Student: How does a binder grip an exposed strand edge that has acidic residues at one end, aromatic rings in the middle and a lysine at the other end? That is the problem posed by this ABM domain-containing protein from Companilactobacillus.

The target: MNITLKLGTYFFLKSQLTSADTLLKPLLSTNADHLLIKKLSTFAQYRSINGSYESSNKLYSLTYLKLNPDQAKLFEDKLFSTHPYSFNSTSTAVFQKRDSPREYLIIKTFTSPIEVKKWGKKLQLEIQNQIQGGNEEDFGFFTKSYSITD

The starting 63-residue minibinder: LRVRILKSRTKGGYVKISYIVENDEGNSYEAFFIGKDEEKARRKLRKFLRENFREFLEEFERQ

Structure prediction before any mutation:
Amino acid sequence: MNITLKLGTYFFLKSQLTSADTLLKPLLSTNADHLLIKKLSTFAQYRSINGSYESSNKLYSLTYLKLNPDQAKLFEDKLFSTHPYSFNSTSTAVFQKRDSPREYLIIKTFTSPIEVKKWGKKLQLEIQNQIQGGNEEDFGFFTKSYSITD
Amino acid sequence: LRVRILKSRTKGGYVKISYIVENDEGNSYEAFFIGKDEEKARRKLRKFLRENFREFLEEFERQ
Repeated sequence: MNITLKLGTYFFLKSQLTSADTLLKPLLSTNADHLLIKKLSTFAQYRSINGSYESSNKLYSLTYLKLNPDQAKLFEDKLFSTHPYSFNSTSTAVFQKRDSPREYLIIKTFTSPIEVKKWGKKLQLEIQNQIQGGNEEDFGFFTKSYSITD
Repeated sequence: LRVRILKSRTKGGYVKISYIVENDEGNSYEAFFIGKDEEKARRKLRKFLRENFREFLEEFERQ
């Protein structure tokens, strides 16, 4: 699966929405940009490397990771191992940025608002524990949550 | 919305700069970067916010 993310106002993004795309409203702020997930883009920012997410679920968590080379190796070794991260599920997909291979996007979808609120910290701890104790320079992490909008 | 910027040190002596945003419903975001010093970590976090979350960049600059 190949995806491109677009930030913008609701009106602008809605005008570009197709049936394969997902338009998302941020949960935190009434003034924050909406997010459009475009699928089947000819110039996709991200390619999937692991798992998939259930796109019919209403709640989305997007997590951005930037890792140094040592961290990225540990992350991918665990991700593709026989005993991967606990987040490897049918509702969680991992993407790699095409022009920056040590930048990753993790999309998980939810039916429960309670689980969305806990997810970012749980994910941070699981990944950080895997790479903790080595070179910590250039570890970047950010999670933002959204709901589907029409 | 409540916005906080926190500085801490990791066990390895690196600097972590965190940007935390929370609403009254308990929803929160945390964005952080770890760098060798505060200036480097803040610069990388600023770049990350500009690229992904430009609506919070002005508040980040004030702190």

Tutor: All structures and binding outcomes here are computed, and none is measured. The binder lays its third strand along that edge, with Phe32 and Ile34 making backbone hydrogen bonds to target Asp138, Phe139 and Phe141. Its first helix covers target Tyr64 and Phe142. I label target residues as such; the rest are the binder's.

Student: What does p.Tyr29His + p.Phe33Ile + p.Gly35Arg do?

Tutor: Predicted affinity is lower, so the start remains the current lead. Arg35 gains a salt bridge to target Asp138, but Lys44 loses its own. His29 lets go of target Phe142, and Ile33 only grazes the strand that Phe33 covers. Lost aromatic packing may be the cost.

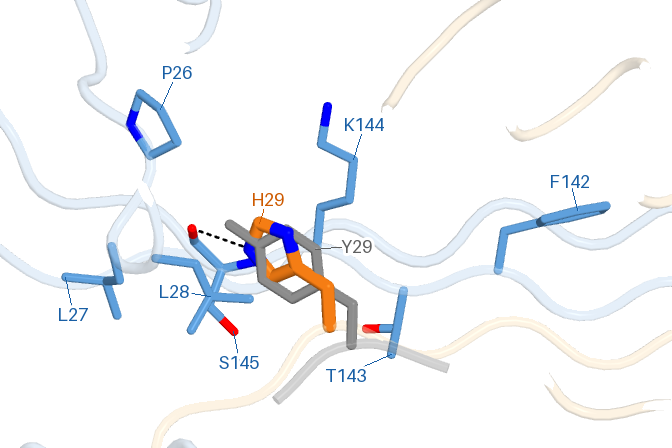
p.Tyr29His near target Leu28, Phe142 and Lys144, with the old side chain gray, the new one orange and target residues blue. Each close-up shows one of several predicted models, with close polar atoms joined by dashes; the text goes by what most predictions agree on, which may be fewer bonds.

Student: And p.Tyr29Glu alone?

Tutor: It is computed to be favorable and becomes the current lead. This third-strand position gives up target Phe142 but adds a salt bridge to target Lys144. Pairing that charge seems worth more than the ring.

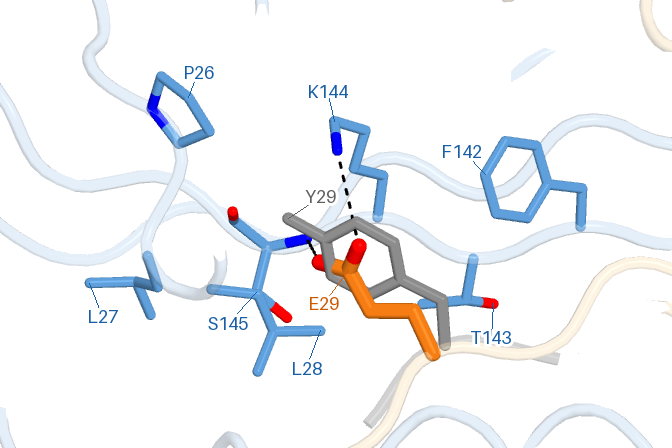
p.Tyr29Glu beside target Leu28 and Lys144.

Student: What about p.Phe33Tyr + p.Phe48Leu + p.Asn52Leu?

Tutor: The set is predicted to be helpful and is carried forward. Tyr33 adds a hydrogen bond to target Asp138. In the helix, Leu48 keeps target Tyr64 and Phe142, and Leu52 now rests on both, where asparagine hardly engages. Leucine plausibly suits those rings, though no swap is isolated.

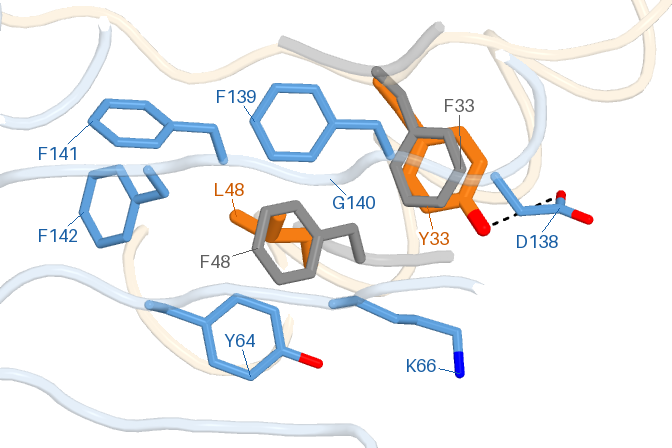
p.Phe33Tyr + p.Phe48Leu with target Tyr64, Asp138 and Phe142.

Student: How does p.Lys11His + p.Glu29Trp + p.Glu55Arg fare?

Tutor: Predicted affinity is far lower. Both salt bridges to target Lys144 disappear, and the binder shifts position. Loop residue Arg55 finds target Glu103 but sits near the like charge of target Lys97. Removing the two acids is a likely cause.

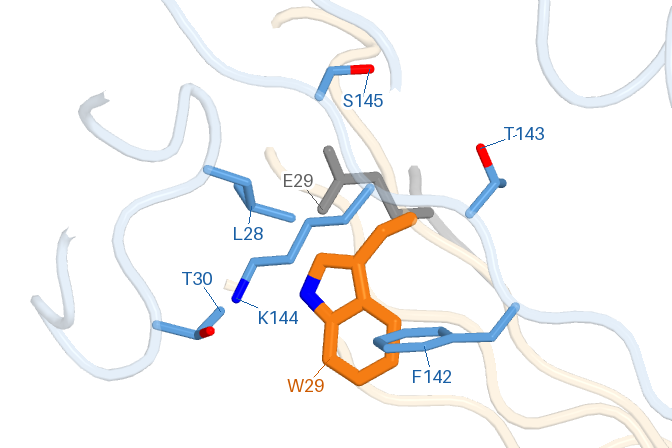
p.Glu29Trp near target Phe142 and Lys144.

Student: And p.Ser28Val + p.Glu30Tyr + p.Gly35Lys?

Tutor: This third-strand variant is predicted to be very damaging. Tyr30 gains packing around target Gln124, and Lys35 pairs with target Asp138. However, Tyr33 loses its hydrogen bond and Lys40 both its salt bridges, so the new lysine may displace established partners.

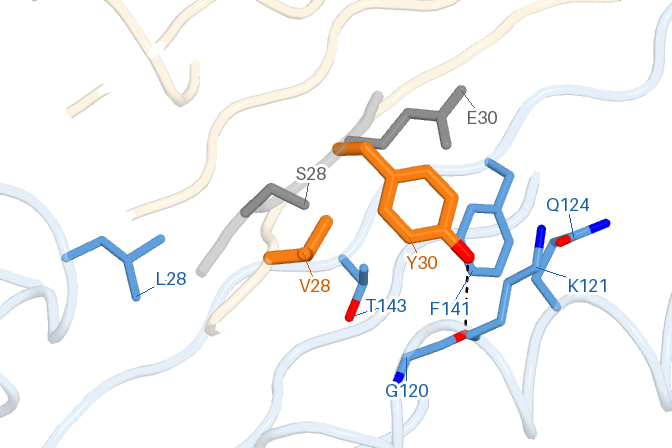
p.Ser28Val + p.Glu30Tyr with target Leu28, Gln124 and Phe141.

Student: What happens with p.Asn27Phe + p.Glu29Tyr + p.Tyr33Phe?

Tutor: It is computed to be strongly unfavorable. Phe27 spreads onto target Leu27, Leu28 and Val116, but position 29 loses its salt bridge and position 33 its hydrogen bond. More nonpolar contact apparently cannot replace those polar links.

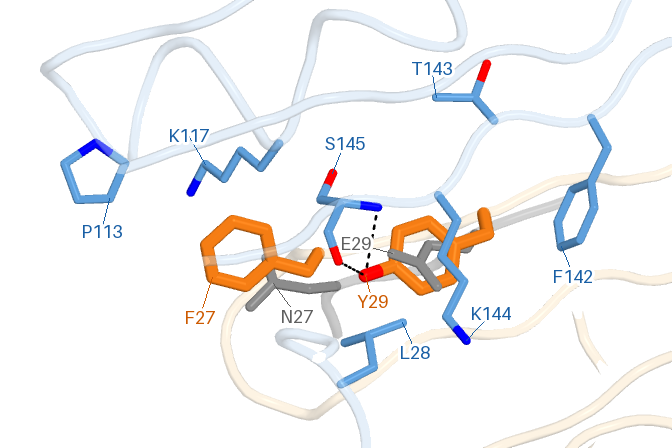
p.Asn27Phe + p.Glu29Tyr near target Leu28, Lys117 and Lys144.

Student: What about p.Asn23Asp + p.Phe53Asp?

Tutor: Predicted affinity is higher, making this the current lead. Loop residue Asp53 keeps phenylalanine's contact with target Phe142 and takes over Glu55's salt bridge to target Lys144. Glu55 also escapes the like charge of target Asp33. Position 23 only brushes the target either way, so Asp53 is the likelier contributor.

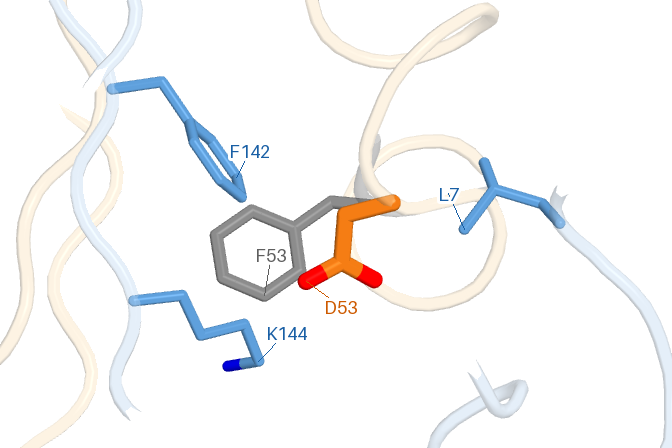
p.Phe53Asp beside target Phe142 and Lys144.

Student: And p.Ala31Leu + p.Lys40Arg + p.Glu51His?

Tutor: That is predicted to be harmful. In the helix, Arg40 holds target Asp138 but drops target Glu137, and His51 forfeits a salt bridge to target Lys97. Leu31 finds no new partner. The lost charge pairs may explain it.

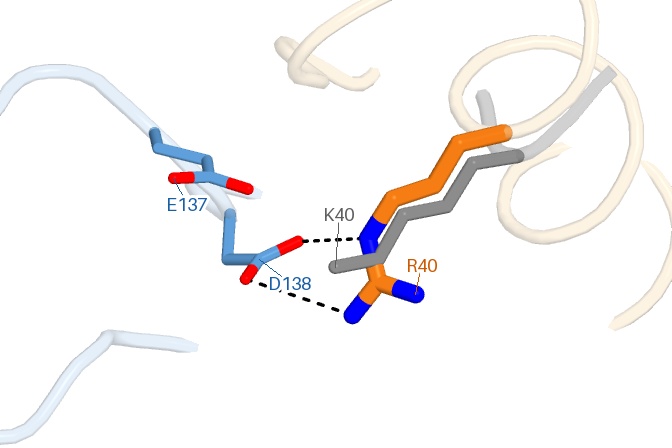
p.Lys40Arg with target Glu137 and Asp138.

Student: What does p.Tyr33Glu do by itself?

Tutor: It is predicted to be severely damaging. Tyrosine lies across target Asp138, Phe139 and Gly140, whereas glutamate touches only the glycine. The hydrogen bond goes too, and an acid is probably unwelcome beside that aspartate.

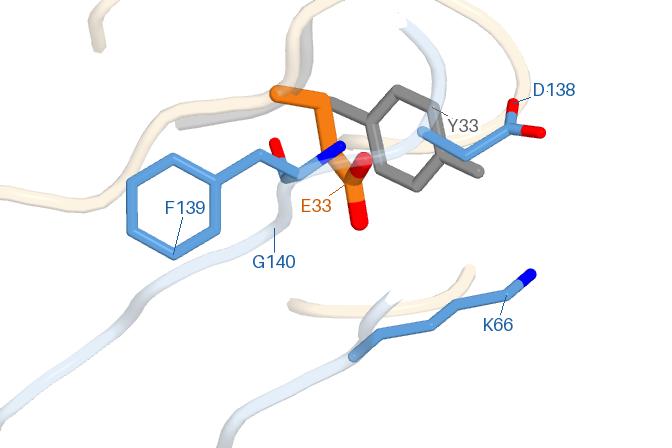
p.Tyr33Glu near target Asp138 and Gly140.

Student: And p.Tyr33Ile + p.Leu49Arg + p.Phe56Ser?

Tutor: Predicted affinity is lower. Ile33 also keeps only target Gly140, suggesting that hydrophobicity alone is insufficient there. Arg49 still meets target Phe142, while Ser56 loses a faint contact; either could contribute.

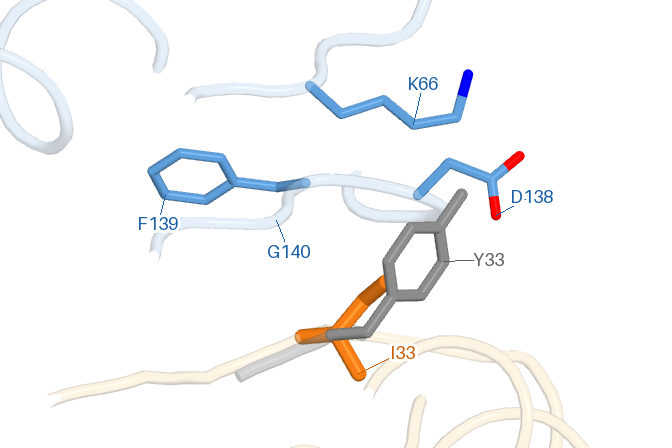
p.Tyr33Ile near target Phe139 and Gly140.

Student: How about p.Tyr14Phe + p.Glu30Thr + p.Leu52Tyr?

Tutor: The variant is predicted to be tolerated, with about no change, so the current lead stays. Phe14 retains target Glu136 and Glu137, and Thr30 the backbone pairing with target Thr143. Tyr52 keeps leucine's partners and adds a hydrogen bond to target Tyr46, without evident net gain.

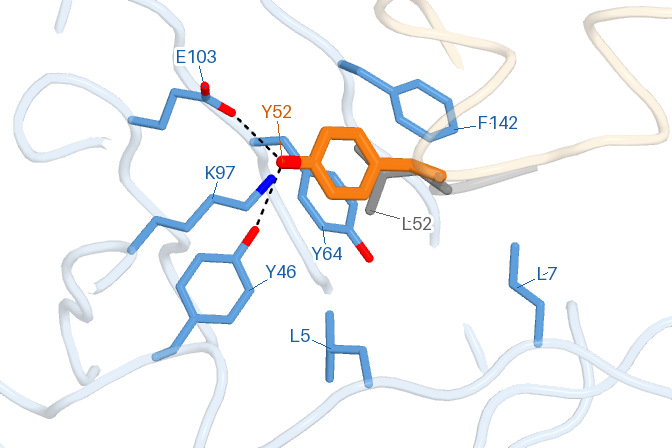
p.Leu52Tyr among target Tyr46, Tyr64 and Phe142.

Student: What of p.Lys11Pro + p.Glu30Thr + p.Phe32Met?

Tutor: This is predicted to be advantageous, and all three swaps enter the current lead. Met32 keeps target Phe139 and Phe141 but leaves target Gln124. Pro11 and Thr30 change no partners, while Asn27 gains a hydrogen bond to target Leu27's backbone. Flexible methionine may fit the rings better, but the contacts don't settle it.

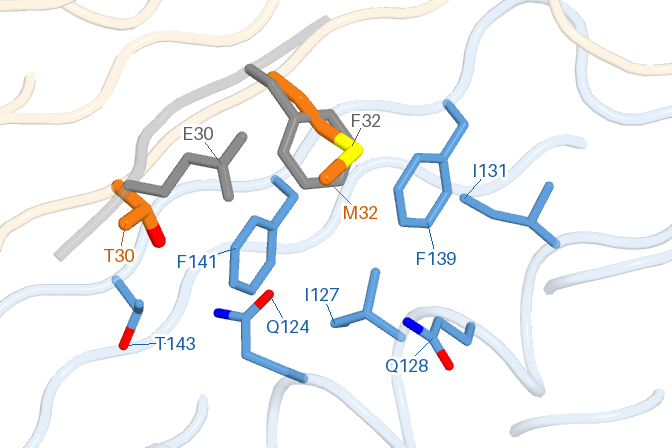
p.Glu30Thr + p.Phe32Met with target Phe139, Phe141 and Thr143.

Student: And p.Glu29Asp + p.Arg50Trp?

Tutor: The pair is computed to be unfavorable. Asp29 still pairs with target Lys144 but loses target Phe142, and Met32 slips off target Phe141. Position 50 stays peripheral, so glutamate's extra reach may matter.

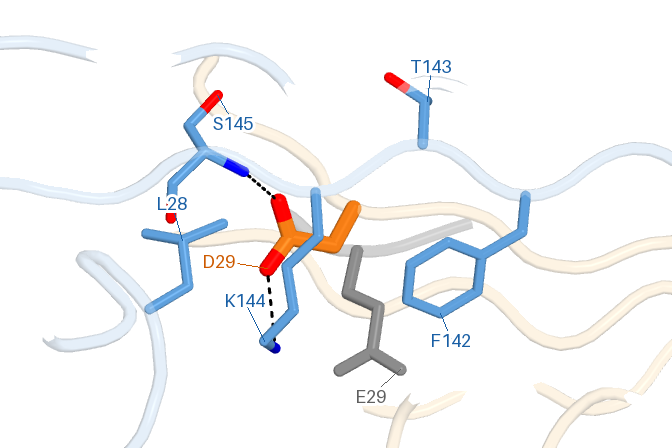
p.Glu29Asp beside target Phe142 and Lys144.

Student: What comes of p.Val21Met + p.Ala31Arg + p.Gly35Arg?

Tutor: Predicted affinity is much lower. Positions 21 and 31 keep their partners, but Arg35 pairs with target Asp138 while Tyr33 loses hold of it. Competition there is plausible again, as is a penalty for putting charged Arg31 against target Phe142.

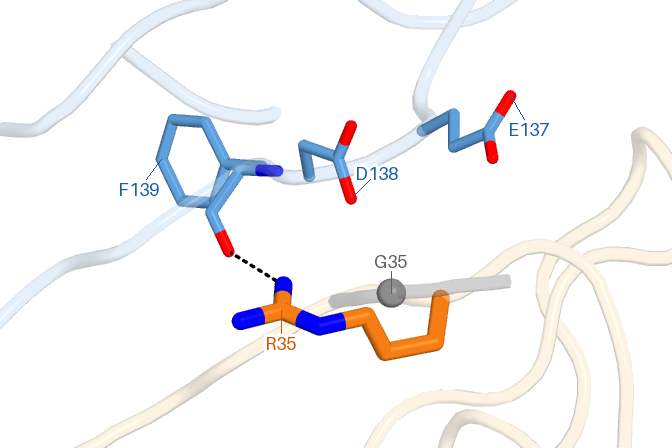
p.Gly35Arg near target Glu137 and Asp138.

Student: What about p.Met32Phe + p.Glu39Arg?

Tutor: It is predicted to be harmful. Phe32 regains target Gln124, yet neighboring Tyr33 loses its hydrogen bond. Helix position 39 has no lasting target contact, which points tentatively to the ring.

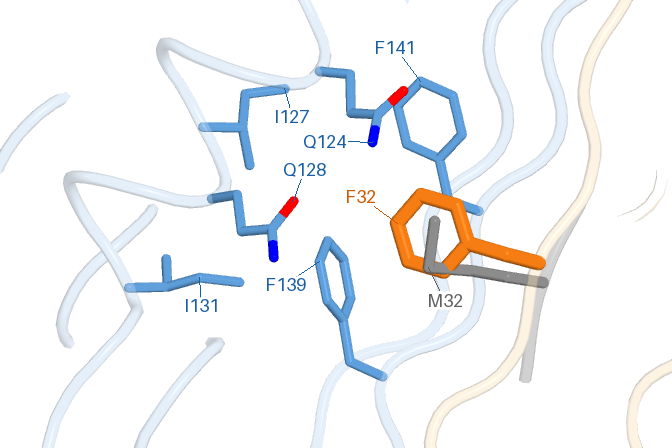
p.Met32Phe with target Gln124, Phe139 and Phe141.

Student: And p.Tyr14Leu + p.Glu22Ala + p.Leu52Ile?

Tutor: That variant is computed to be highly unfavorable. Ile52 loses target Tyr64, perhaps because it branches closer to the backbone, and Asn27 loses target Leu27. The two second-strand swaps keep their partners, so the contacts explain the large drop only partly.

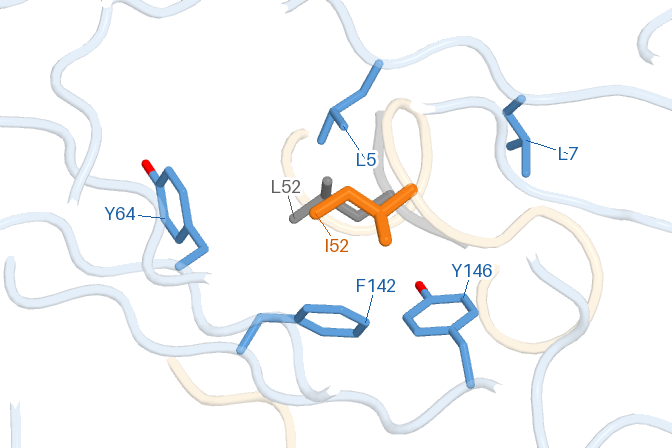
p.Leu52Ile near target Tyr64 and Phe142.

Student: How does p.Met32Phe + p.Glu59Met compare?

Tutor: Predicted affinity is lower than the current lead's. Phe32 again reaches target Gln124, Ile34 loses target Glu136, and position 59 stays off the interface. Two such results with different companion swaps suggest a preference for Met32.

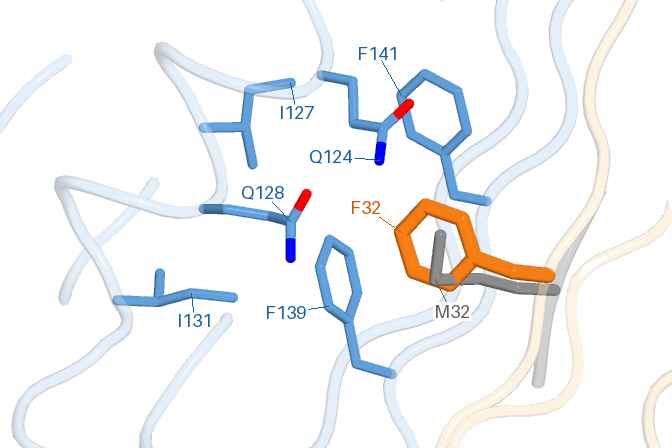
p.Met32Phe among target Gln124, Ile131 and Phe139.

Student: What does p.Tyr14Asn + p.Gly26Trp + p.Arg54Tyr do?

Tutor: It is predicted to be very harmful. Asn14 hydrogen-bonds to target Glu136 but no longer covers target Glu137. Tyr54 loses arginine's salt bridge to target Asp33, and Trp26 finds no stable partner. Any of these could share the blame.

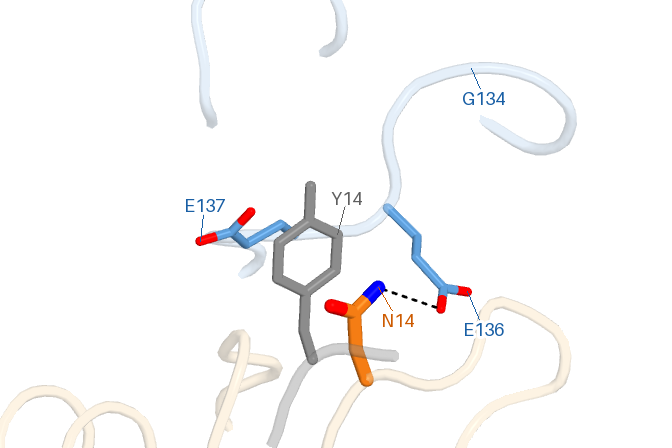
p.Tyr14Asn beside target Glu136 and Glu137.

Student: And p.Ser8Glu + p.Asn27Tyr?

Tutor: This is computed to be unfavorable. Tyr27 reaches target Lys117 and Ser145 but gives up the hydrogen bond to target Leu27's backbone, while Val21 and Asp23 come off target Leu28. Position 8 lies outside the interface, so the bulkier ring may be disturbing the fit.

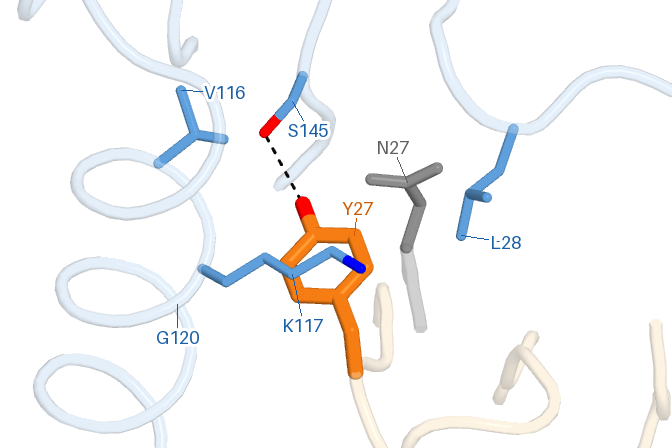
p.Asn27Tyr near target Leu28, Lys117 and Ser145, with the old binder laid onto the new pose.

Student: Which design comes out best overall?

Tutor: The one carrying p.Lys11Pro + p.Asn23Asp + p.Tyr29Glu + p.Glu30Thr + p.Phe32Met + p.Phe33Tyr + p.Phe48Leu + p.Asn52Leu + p.Phe53Asp. Its predicted affinity is far higher than the start's, and its interface is modelled with confidence.

Its sequence: LRVRILKSRTPGGYVKISYIVEDDEGNSETAMYIGKDEEKARRKLRKLLRELDREFLEEFERQ

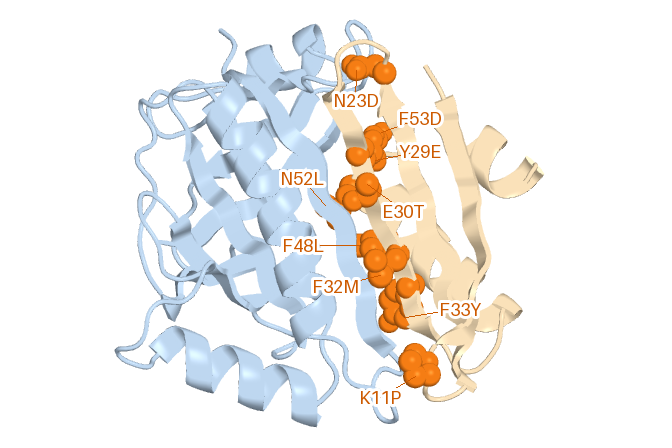
The final complex, with the target pale blue, the binder pale orange and side chains that differ from the start as orange spheres.

Student: So what does this target want from a binder?

Tutor: The predictions favor a strand paired to the target's edge through the backbones of positions 30, 32 and 34. Along it, they prefer flexible, nonpolar Met32 against target Phe139 and Phe141, and Tyr33, which offers both a ring and a hydrogen bond to target Asp138. Leucines at 48, 49 and 52 cover the patch formed by target Tyr64 and Phe142.

Around that core, they favor matched charges: Glu29 and Asp53 for target Lys144, and Arg54 for target Asp33. A ring at 14 and a small polar side chain at 27 also appear preferred.

They argue against an acid or isoleucine at 33, rings at 29, and a positive side chain replacing Gly35, though much of that evidence comes from combined swaps. Here a new contact often fails to pay when established ones are lost with it.